Mutating a nanobody against an isochorismatase family protein

The target is an isochorismatase family protein from Hyphomicrobiales.

Target sequence: MSLPTKLVVVMAFDLADNGELAPAFDAVQFDSEERALRSARDLSRKHHGVIAWSRDAEPNIGEYGPPTTIFQSGEIPDME

Starting nanobody, numbered sequentially rather than by an antibody scheme: QVQLQESGGGLVQAGGSLRLSCAASGSTLSNAIMGWYRQAPGKQRELVAHSRSVDNTDYADSVKGRFTISRDNAKNTVYLQMNSLKPEDTAVYYCNALVIGSGGSVYVYWGQGTQVTVSS

A model of the two together, with the target as the first chain:
């Protein structure tokens, strides 16, 4: 099995009533960085903060590399 | 913490069927990538099936048309229906979940495994 192994994710955040950042929805995964980028750009007009990131993945052993930011807009929490 | 419990393994004759279940506790799996893996003695663990969502599934070539992954988000459970079983399907089957935390951290969980033995 050949492994094109990136985990690609978009997250969005809004300010809660207490002024803290809160996720607007559960993180969404994408098949490609291009699709994630399009979604993140659309979401940036609707939400206080948006980030799209990818991680290299070794799914057969359950290991994942550090995040690489594809797109960032507005205010987001520190990413791990 | 998420815990995954597999069930449904056992001994079956070639041509038979089994249904594996993987119940999750400790967190919802609605946005998790769920997978089934298998490992035969002396072989590397291999992917059998992934479910990114109810409508987004993928399979190893060796099981396409015979195995079906499905999920019931209300029960926090993922299934693997295995039909037309062959002796080469004999392995320990593992459930896997990838969960993304609200801060972007990635958490990977494995079940303990369930033995499937297909006799000729």
């Amino acid at each position: 099995m050949s492994l094109p192994t990136k985990l690609v994710v978009v997250m969005a955040f809004d300010l809660a009533d207490n002024g803290e950042l809160a996720p607007a929805f559960d993180a969404v995964q994408f098949d490609s960085e291009e699709r994630a980028l399009r979604s993140a750009r659309d979401l940036s007009r609707k939400h206080h903060g948006v980030i799209a990131w990818s991680r290299d993945a070794e799914p057969n052993i359950g290991e994942y590399g550090p995040p690489t930011t594809i797109f960032q807009s507005g205010e987001i929490p520190d990413m791990e | 913490q998420v815990q995954l419990q597999e069930s449904g393994g056992g001994l079956v004759q070639a041509g038979g069927s089994l249904r594996l279940s993987c119940a999750a506790s400790g967190s919802t799996l609605s946005n998790a990538i769920m997978g089934w893996y298998r490992q035969a003695p002396g072989k590397q663990r291999e992917l059998v099936a992934h479910s990114r969502s109810v409508d987004n599934t993928d399979y190893a070539d060796s099981v396409k048309g015979r195995f079906t992954i499905s999920r019931d988000n209300a029960k926090n459970t993922v299934y693997l229906q295995m039909n037309s079983l062959k002796p080469e399907d004999t392995a320990v089957y593992y459930c896997n979940a990838l969960v993304i935390g609200s801060g972007g951290s990635v958490y990977v969980y494995w079940g303990q495994g369930t033995q499937v033995t297909v006799s000729s």

All structures and binding effects here come from computation, not measurement.

1. Might the N31H+V108Y mutant be expected to bind the target more poorly? Result: Yes, poorer binding is expected, and the starting design stays. In that design, N31 in CDR1 hydrogen-bonds to target D26, and V108 in CDR3 rests against target G62 and Y64. Both replacements add a ring that may fit badly, but the mutant cannot be placed reliably, so the cause is unknown.

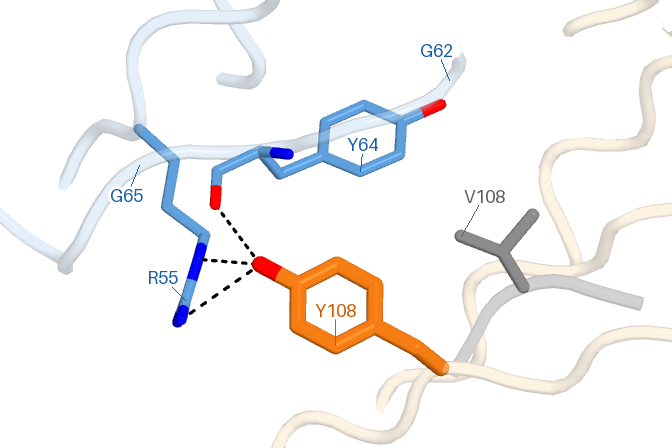
V108Y near target R55, G62, Y64 and G65, with the old side chain gray, the new one orange and target residues blue. In every panel, a dashed line is a polar contact in that particular model; the description keeps to bonds found in a majority of the models.

2. Would I33H+R52K+I100L disrupt binding? Result: Yes, predicted binding suffers, so we keep the starting design. There, I33 in CDR1 touches target Q29, R52 in CDR2 forms a salt bridge with target D31, and I100 in CDR3 meets target V9, A27 and Q29. The mutant has no dependable modelled position, leaving no contacts to compare.

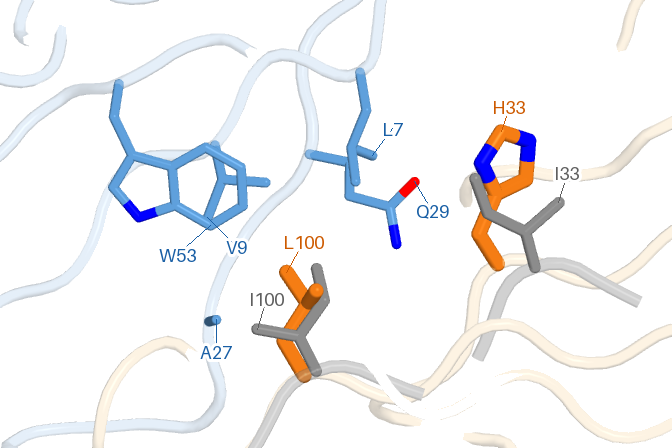
I100L and I33H with target L7, V9, A27, Q29 and W53.

3. Does G104F make the nanobody bind better? Result: Yes, predicted binding rises sharply, and this becomes the best design so far. The CDR3 glycine offers only a backbone hydrogen bond to target R55. Phenylalanine keeps it, packs against target I51, W53, P67, M79 and E80, and bonds backbone to backbone with M79. The ring probably covers a largely hydrophobic patch that glycine leaves bare. Elsewhere, binder I33 reaches target L7 and framework R45 adds hydrogen bonds to target N60, while some other packing is lost.

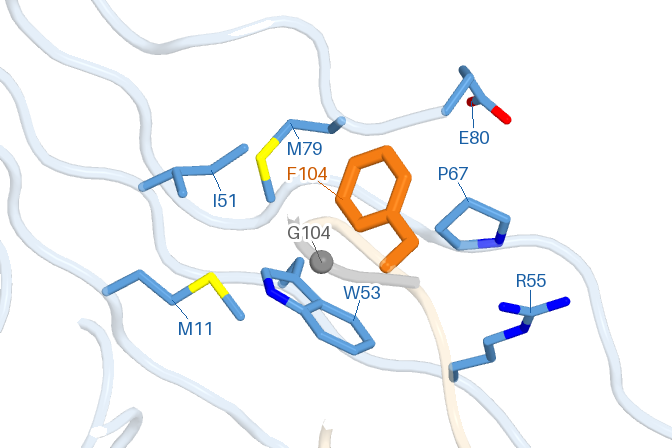
G104F among target I51, W53, R55, P67, M79 and E80.

4. Should we expect G103S+F104R+V108S to boost binding? Result: No, expect a steep decline; the G104F design stays. Arginine at 104 still lies against target W53, P67 and M79 and hydrogen-bonds to target T69, but loses I51 and E80. Binder S103 only grazes the target, S108 gives up valine's packing on target P59 and Y64, and the nanobody shifts. A charge on a hydrophobic patch is a plausible culprit, though it is not tested alone.

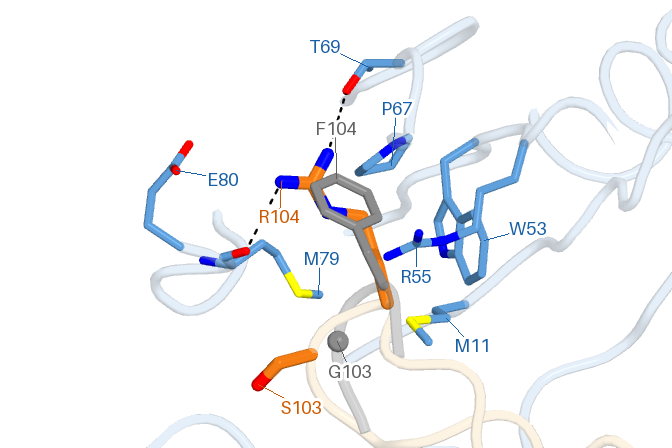
F104R and G103S with target W53, R55, P67, T69 and M79.

5. Does V54E+F104G+V108H raise, lower or preserve binding? Result: It greatly lowers predicted binding and is set aside. Glycine at 104 retains only the backbone bond to target R55, and the nanobody moves. Binder H108 hydrogen-bonds to the backbone of target G62, while CDR2 position 54 makes no lasting contact before or after. Losing the phenyl ring likely outweighs anything histidine adds.

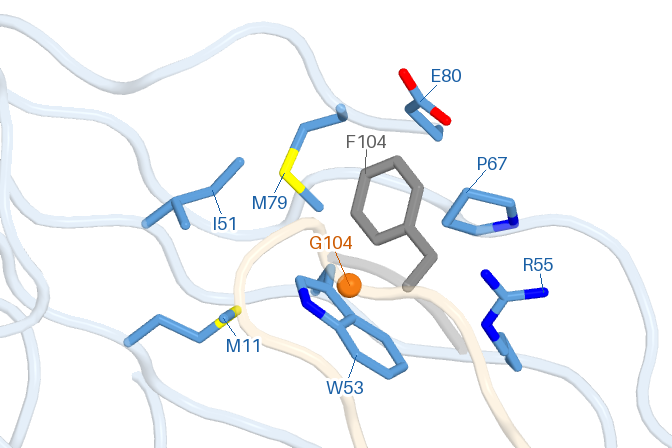
F104G beside target I51, W53, R55, P67, M79 and E80.

6. Might G101W+G103V+V108W be expected to bind more poorly? Result: Yes, much poorer binding is expected, so nothing carries forward. Both CDR3 glycines only brush the target, near its M11, whereas binder V108 packs against target P59 and Y64. Larger residues might crowd the interface or restrict the loop's bending, but the modelled complex is too uncertain to tell.

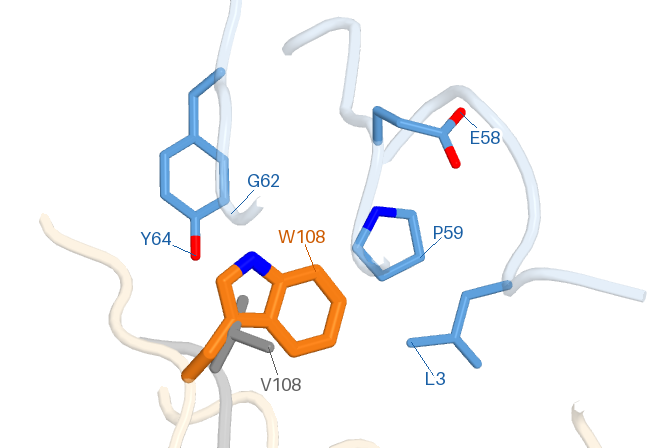
V108W near target E58, P59, G62 and Y64.

7. Would R52N+N96P+F104N disrupt binding? Result: Yes, severely, by prediction, and the G104F design remains. In it, binder R52 hydrogen-bonds with target K6 and Q29, and N96, at the base of CDR3, skims target P59. The mutant shortens the arginine, introduces a rigid proline and swaps the phenyl ring for a small polar amide. Any of these could hurt, and no trustworthy complex emerges to distinguish them.

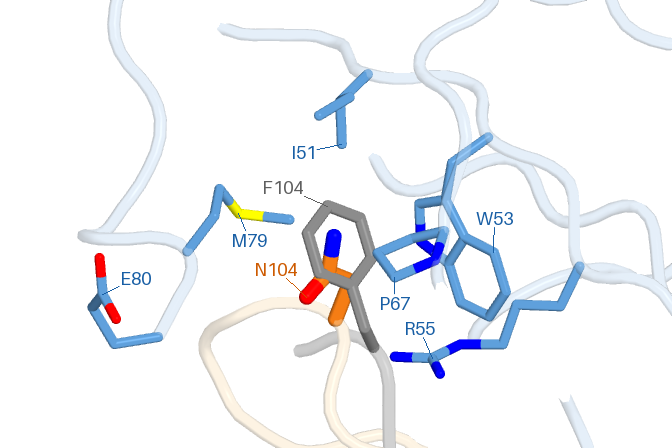
F104N with target I51, W53, R55, P67 and M79.

8. Does F104M make the nanobody bind better? Result: No, it is predicted to bind far worse, so phenylalanine stays. Methionine keeps the packing against target W53, P67 and M79 and the backbone bond to R55. It loses I51, E80 and the backbone pairing with M79. Because this mutation stands alone, it suggests that hydrophobicity is not enough: the patch seems to suit a broad, rigid ring better than a flexible chain.

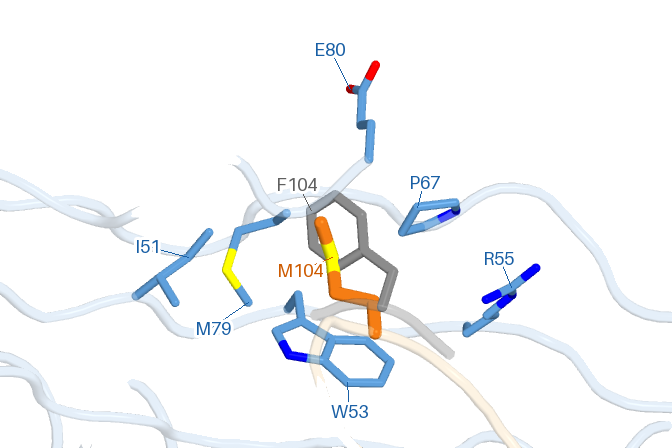
F104M among target I51, W53, R55, P67, M79 and E80.

9. Should we expect N31R to boost binding? Result: No, expect a decline, and N31 is kept. In the best design so far, this asparagine hydrogen-bonds to the backbone of target A27. Arginine instead packs against target D26 and forms a salt bridge with it. An exposed charge pair competes with water, so it may be worth less than the short backbone contact it replaces.

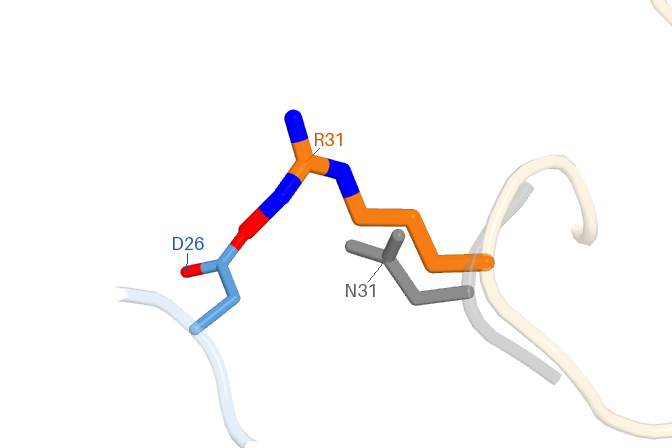
N31R beside target D26, with the old binder laid onto the new pose.

10. Does I33N+G103F+V106L raise, lower or preserve binding? Result: It lowers predicted binding substantially and is dropped. Binder N33 keeps target L7 but loses Q29. In CDR3, F103 finds target F13 and P77, and L106 reaches beyond target L7 to R55 and Y64. However, binder F104 loses its bond to target R55 and its packing on P67. The added bulk may disturb the ring's seating, although no single mutation can be blamed.

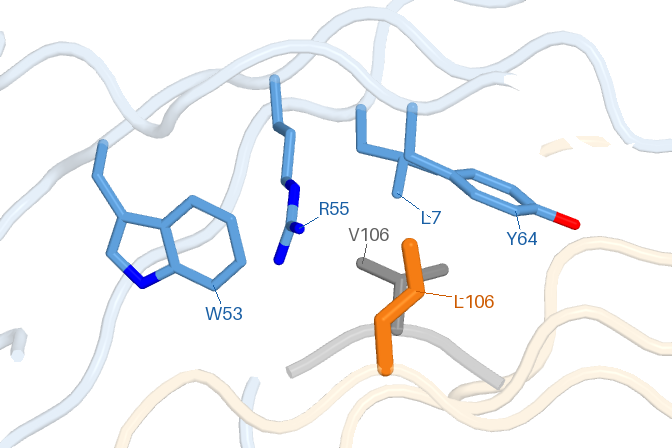
V106L with target L7, W53, R55 and Y64.

11. Might S30E+D58S+I100A be expected to bind more poorly? Result: No, it should bind better, and it becomes the best design so far. Binder A100 keeps target V9 while giving up isoleucine's contacts with L7 and A27. E30 in CDR1 just brushes target Q29, and position 58 in CDR2 stays clear of the target. Meanwhile, binder N31 gains a hydrogen bond to the backbone of target Q29, H50 meets target T5, and S53 bonds to target D31 as N56 lets go. A smaller residue at 100 may let neighboring loops settle, but the credit belongs to the set.

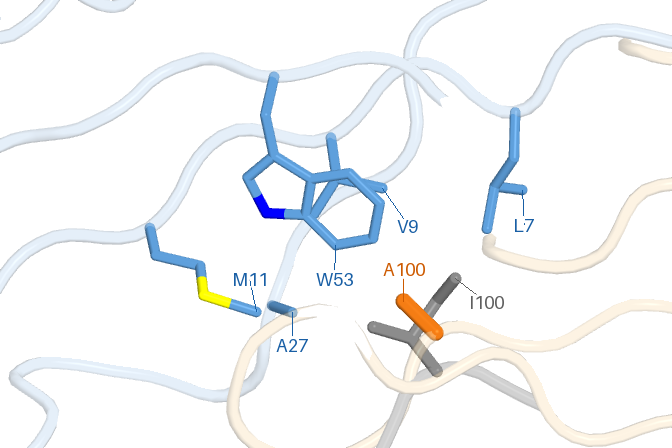
I100A near target L7, V9, M11, A27 and W53.

12. Would E30S+A100I+F104G disrupt binding? Result: Yes, modelled binding weakens, so the previous design stands. These reversions leave only D58S on the starting sequence. Binder I100 regains target A27, but G104 loses all the ring's packing. The nanobody shifts, and its N31 loses the bonds to the backbone of target A27 and Q29. This fits the importance of F104, without isolating it.

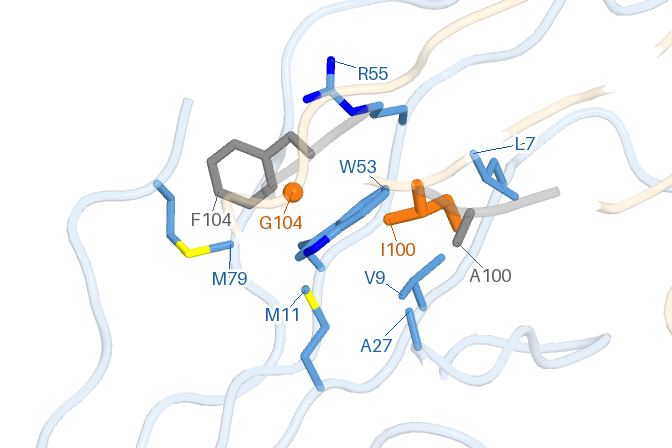
F104G and A100I with target V9, A27, W53, R55 and M79.

13. Does R52K+V108N make the nanobody bind better? Result: Yes, predicted binding goes up, making this the best design so far. Binder K52 keeps arginine's bond to the backbone of target K6 and its contact with target D31, and adds a backbone hydrogen bond to target Q29. Binder N108 still touches target P59, and now hydrogen-bonds to its backbone and to target Y64. A compact amide seems suited to these polar groups, though either mutation could drive the gain. R52K also appears in mutant 2, so a losing combination need not condemn each member.

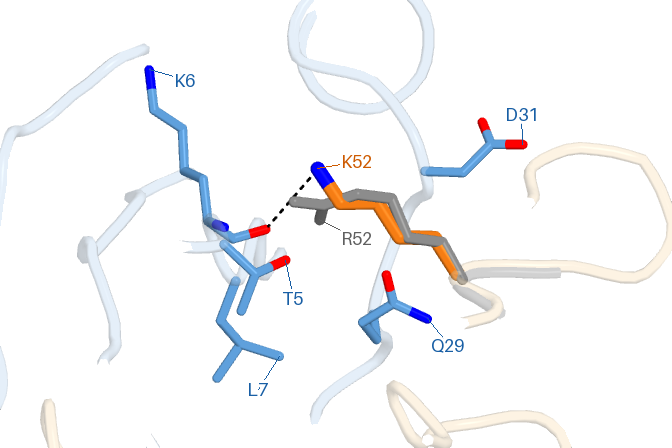
R52K with target T5, K6, L7, Q29 and D31.

14. Should we expect V54S to boost binding? Result: No, expect little change; V54 is retained. Neither valine nor serine at this CDR2 position holds a contact with the target, which probably explains why exchanging a hydrophobic group for a hydroxyl matters so little.

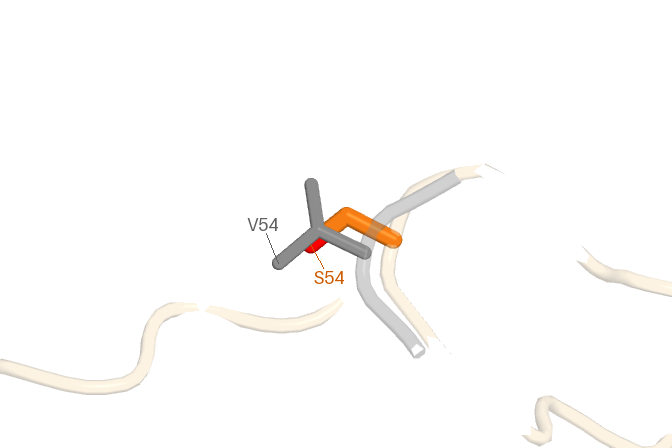
V54S, with no target residue close enough to be drawn.

15. Does G101D raise, lower or preserve binding? Result: It lowers predicted binding, so glycine stays. Both residues only skim target M11 and A27. The losses lie elsewhere: binder N31 no longer bonds to target A27 and Q29, nor K52 to Q29. Adding charge or reducing flexibility in CDR3 may unsettle the neighboring loops.

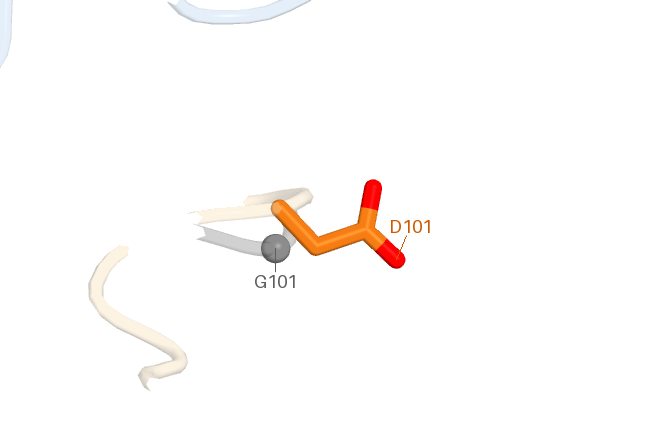
G101D, with no target residue near enough to appear.

16. Might I33Y+F104Y+N108H be expected to bind more poorly? Result: Yes, poorer binding is expected, and the mutations are discarded. Binder Y33 hydrogen-bonds to the backbone of target K6, V8 and F30, but the bonds from binder N31 to A27 and Q29 disappear. Y104 keeps phenylalanine's contacts except target I51, and H108 bonds to target Y64 but loses P59. The new hydrogen bonds apparently fail to repay these losses, and tyrosine's own effect at 104 remains unresolved.

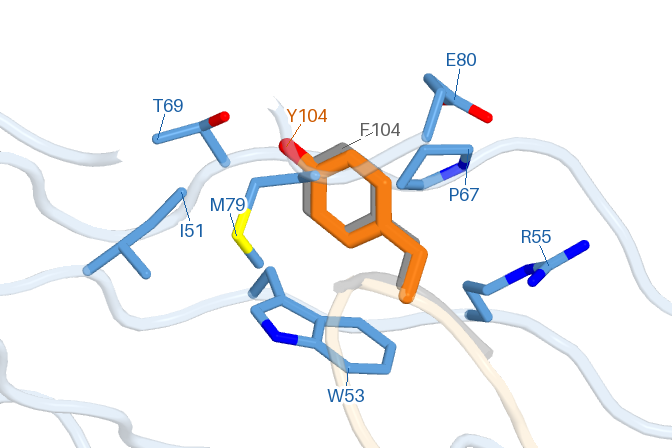
F104Y among target I51, W53, R55, P67, T69 and M79.

17. Would N31K+L98S+F104P disrupt binding? Result: Yes, a large loss is predicted, and the mutant is rejected. It replaces binder N31, which bonds to the target backbone, L98 in CDR3, which leans on target P59, and the ring at 104. Proline also lacks the backbone NH that can donate a hydrogen bond. The mutant's placement is unreliable, so these remain possible explanations only.

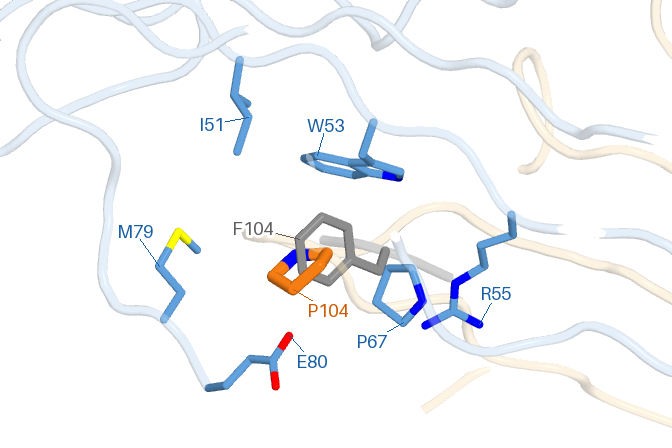
F104P beside target I51, W53, R55, P67 and M79.

18. Does I33P+V54S+S102L make the nanobody bind better? Result: No, predicted binding stays about the same, and none is adopted. Binder P33 keeps target L7 but loses Q29, while position 54 and CDR3 position 102 remain without stable contacts. Gains, such as a hydrogen bond from binder H50 to target T5, may offset losses, such as that from binder N31 to target A27.

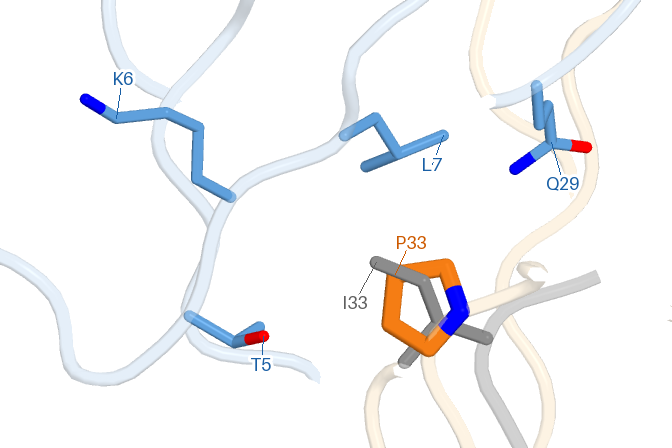
I33P with target T5, K6, L7 and Q29.

19. Should we expect S105A to boost binding? Result: No, expect essentially no change; S105 stays. Either residue at this CDR3 position makes only glancing contact with target W53 and R55, so the hydroxyl seems dispensable. Binder K52 loses its bond to target K6 without an evident predicted cost.

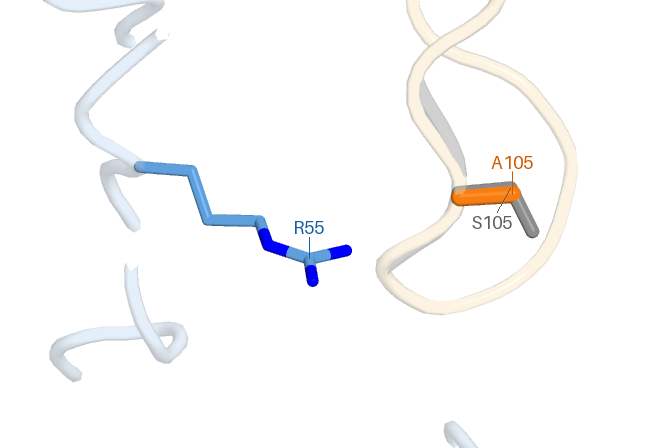
S105A beside target R55.

The best design overall is mutant 13, which carries S30E+R52K+D58S+I100A+G104F+V108N and is predicted, with a confidently modelled interface, to bind far better than the start.

Final sequence: QVQLQESGGGLVQAGGSLRLSCAASGSTLENAIMGWYRQAPGKQRELVAHSKSVDNTSYADSVKGRFTISRDNAKNTVYLQMNSLKPEDTAVYYCNALVAGSGFSVYNYWGQGTQVTVSS

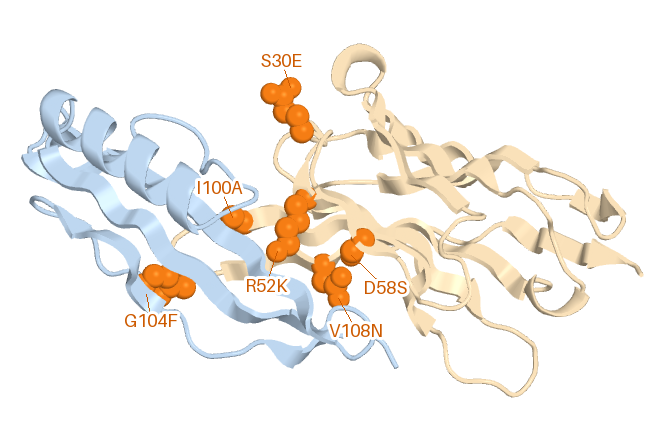
The final complex, with the target pale blue, the binder pale orange and side chains that differ from the start as orange spheres.

What does this target want from a binder? Above all, the predictions favor phenylalanine at binder position 104, covering target I51, W53, P67 and M79 while its backbone bonds to R55 and M79. They also favor asparagine at 31, facing the backbone of target A27 and Q29, and glycine at 101.

With less certainty, since these arrive in combinations, they favor a small alanine at 100 against target V9, lysine at 52 near target K6 and D31, and asparagine at 108 between target P59 and Y64. In the final model, the binder's hydrophobic I33, L98 and V106 cover target L7, P59 and Y64, its polar S53 and N56 engage target D31, and framework Y37, R45 and W110 gather around target N60. Binder positions 54, 102 and 105 appear to tolerate the modest range of changes tried.

The predictions argue against giving up the ring at 104, even for methionine, and against arginine at 31 or aspartate at 101. Every mutant with a ring at 108 or a larger residue at 103 also fares worse, though always alongside other mutations. New contacts seem a poor bargain when they unseat F104.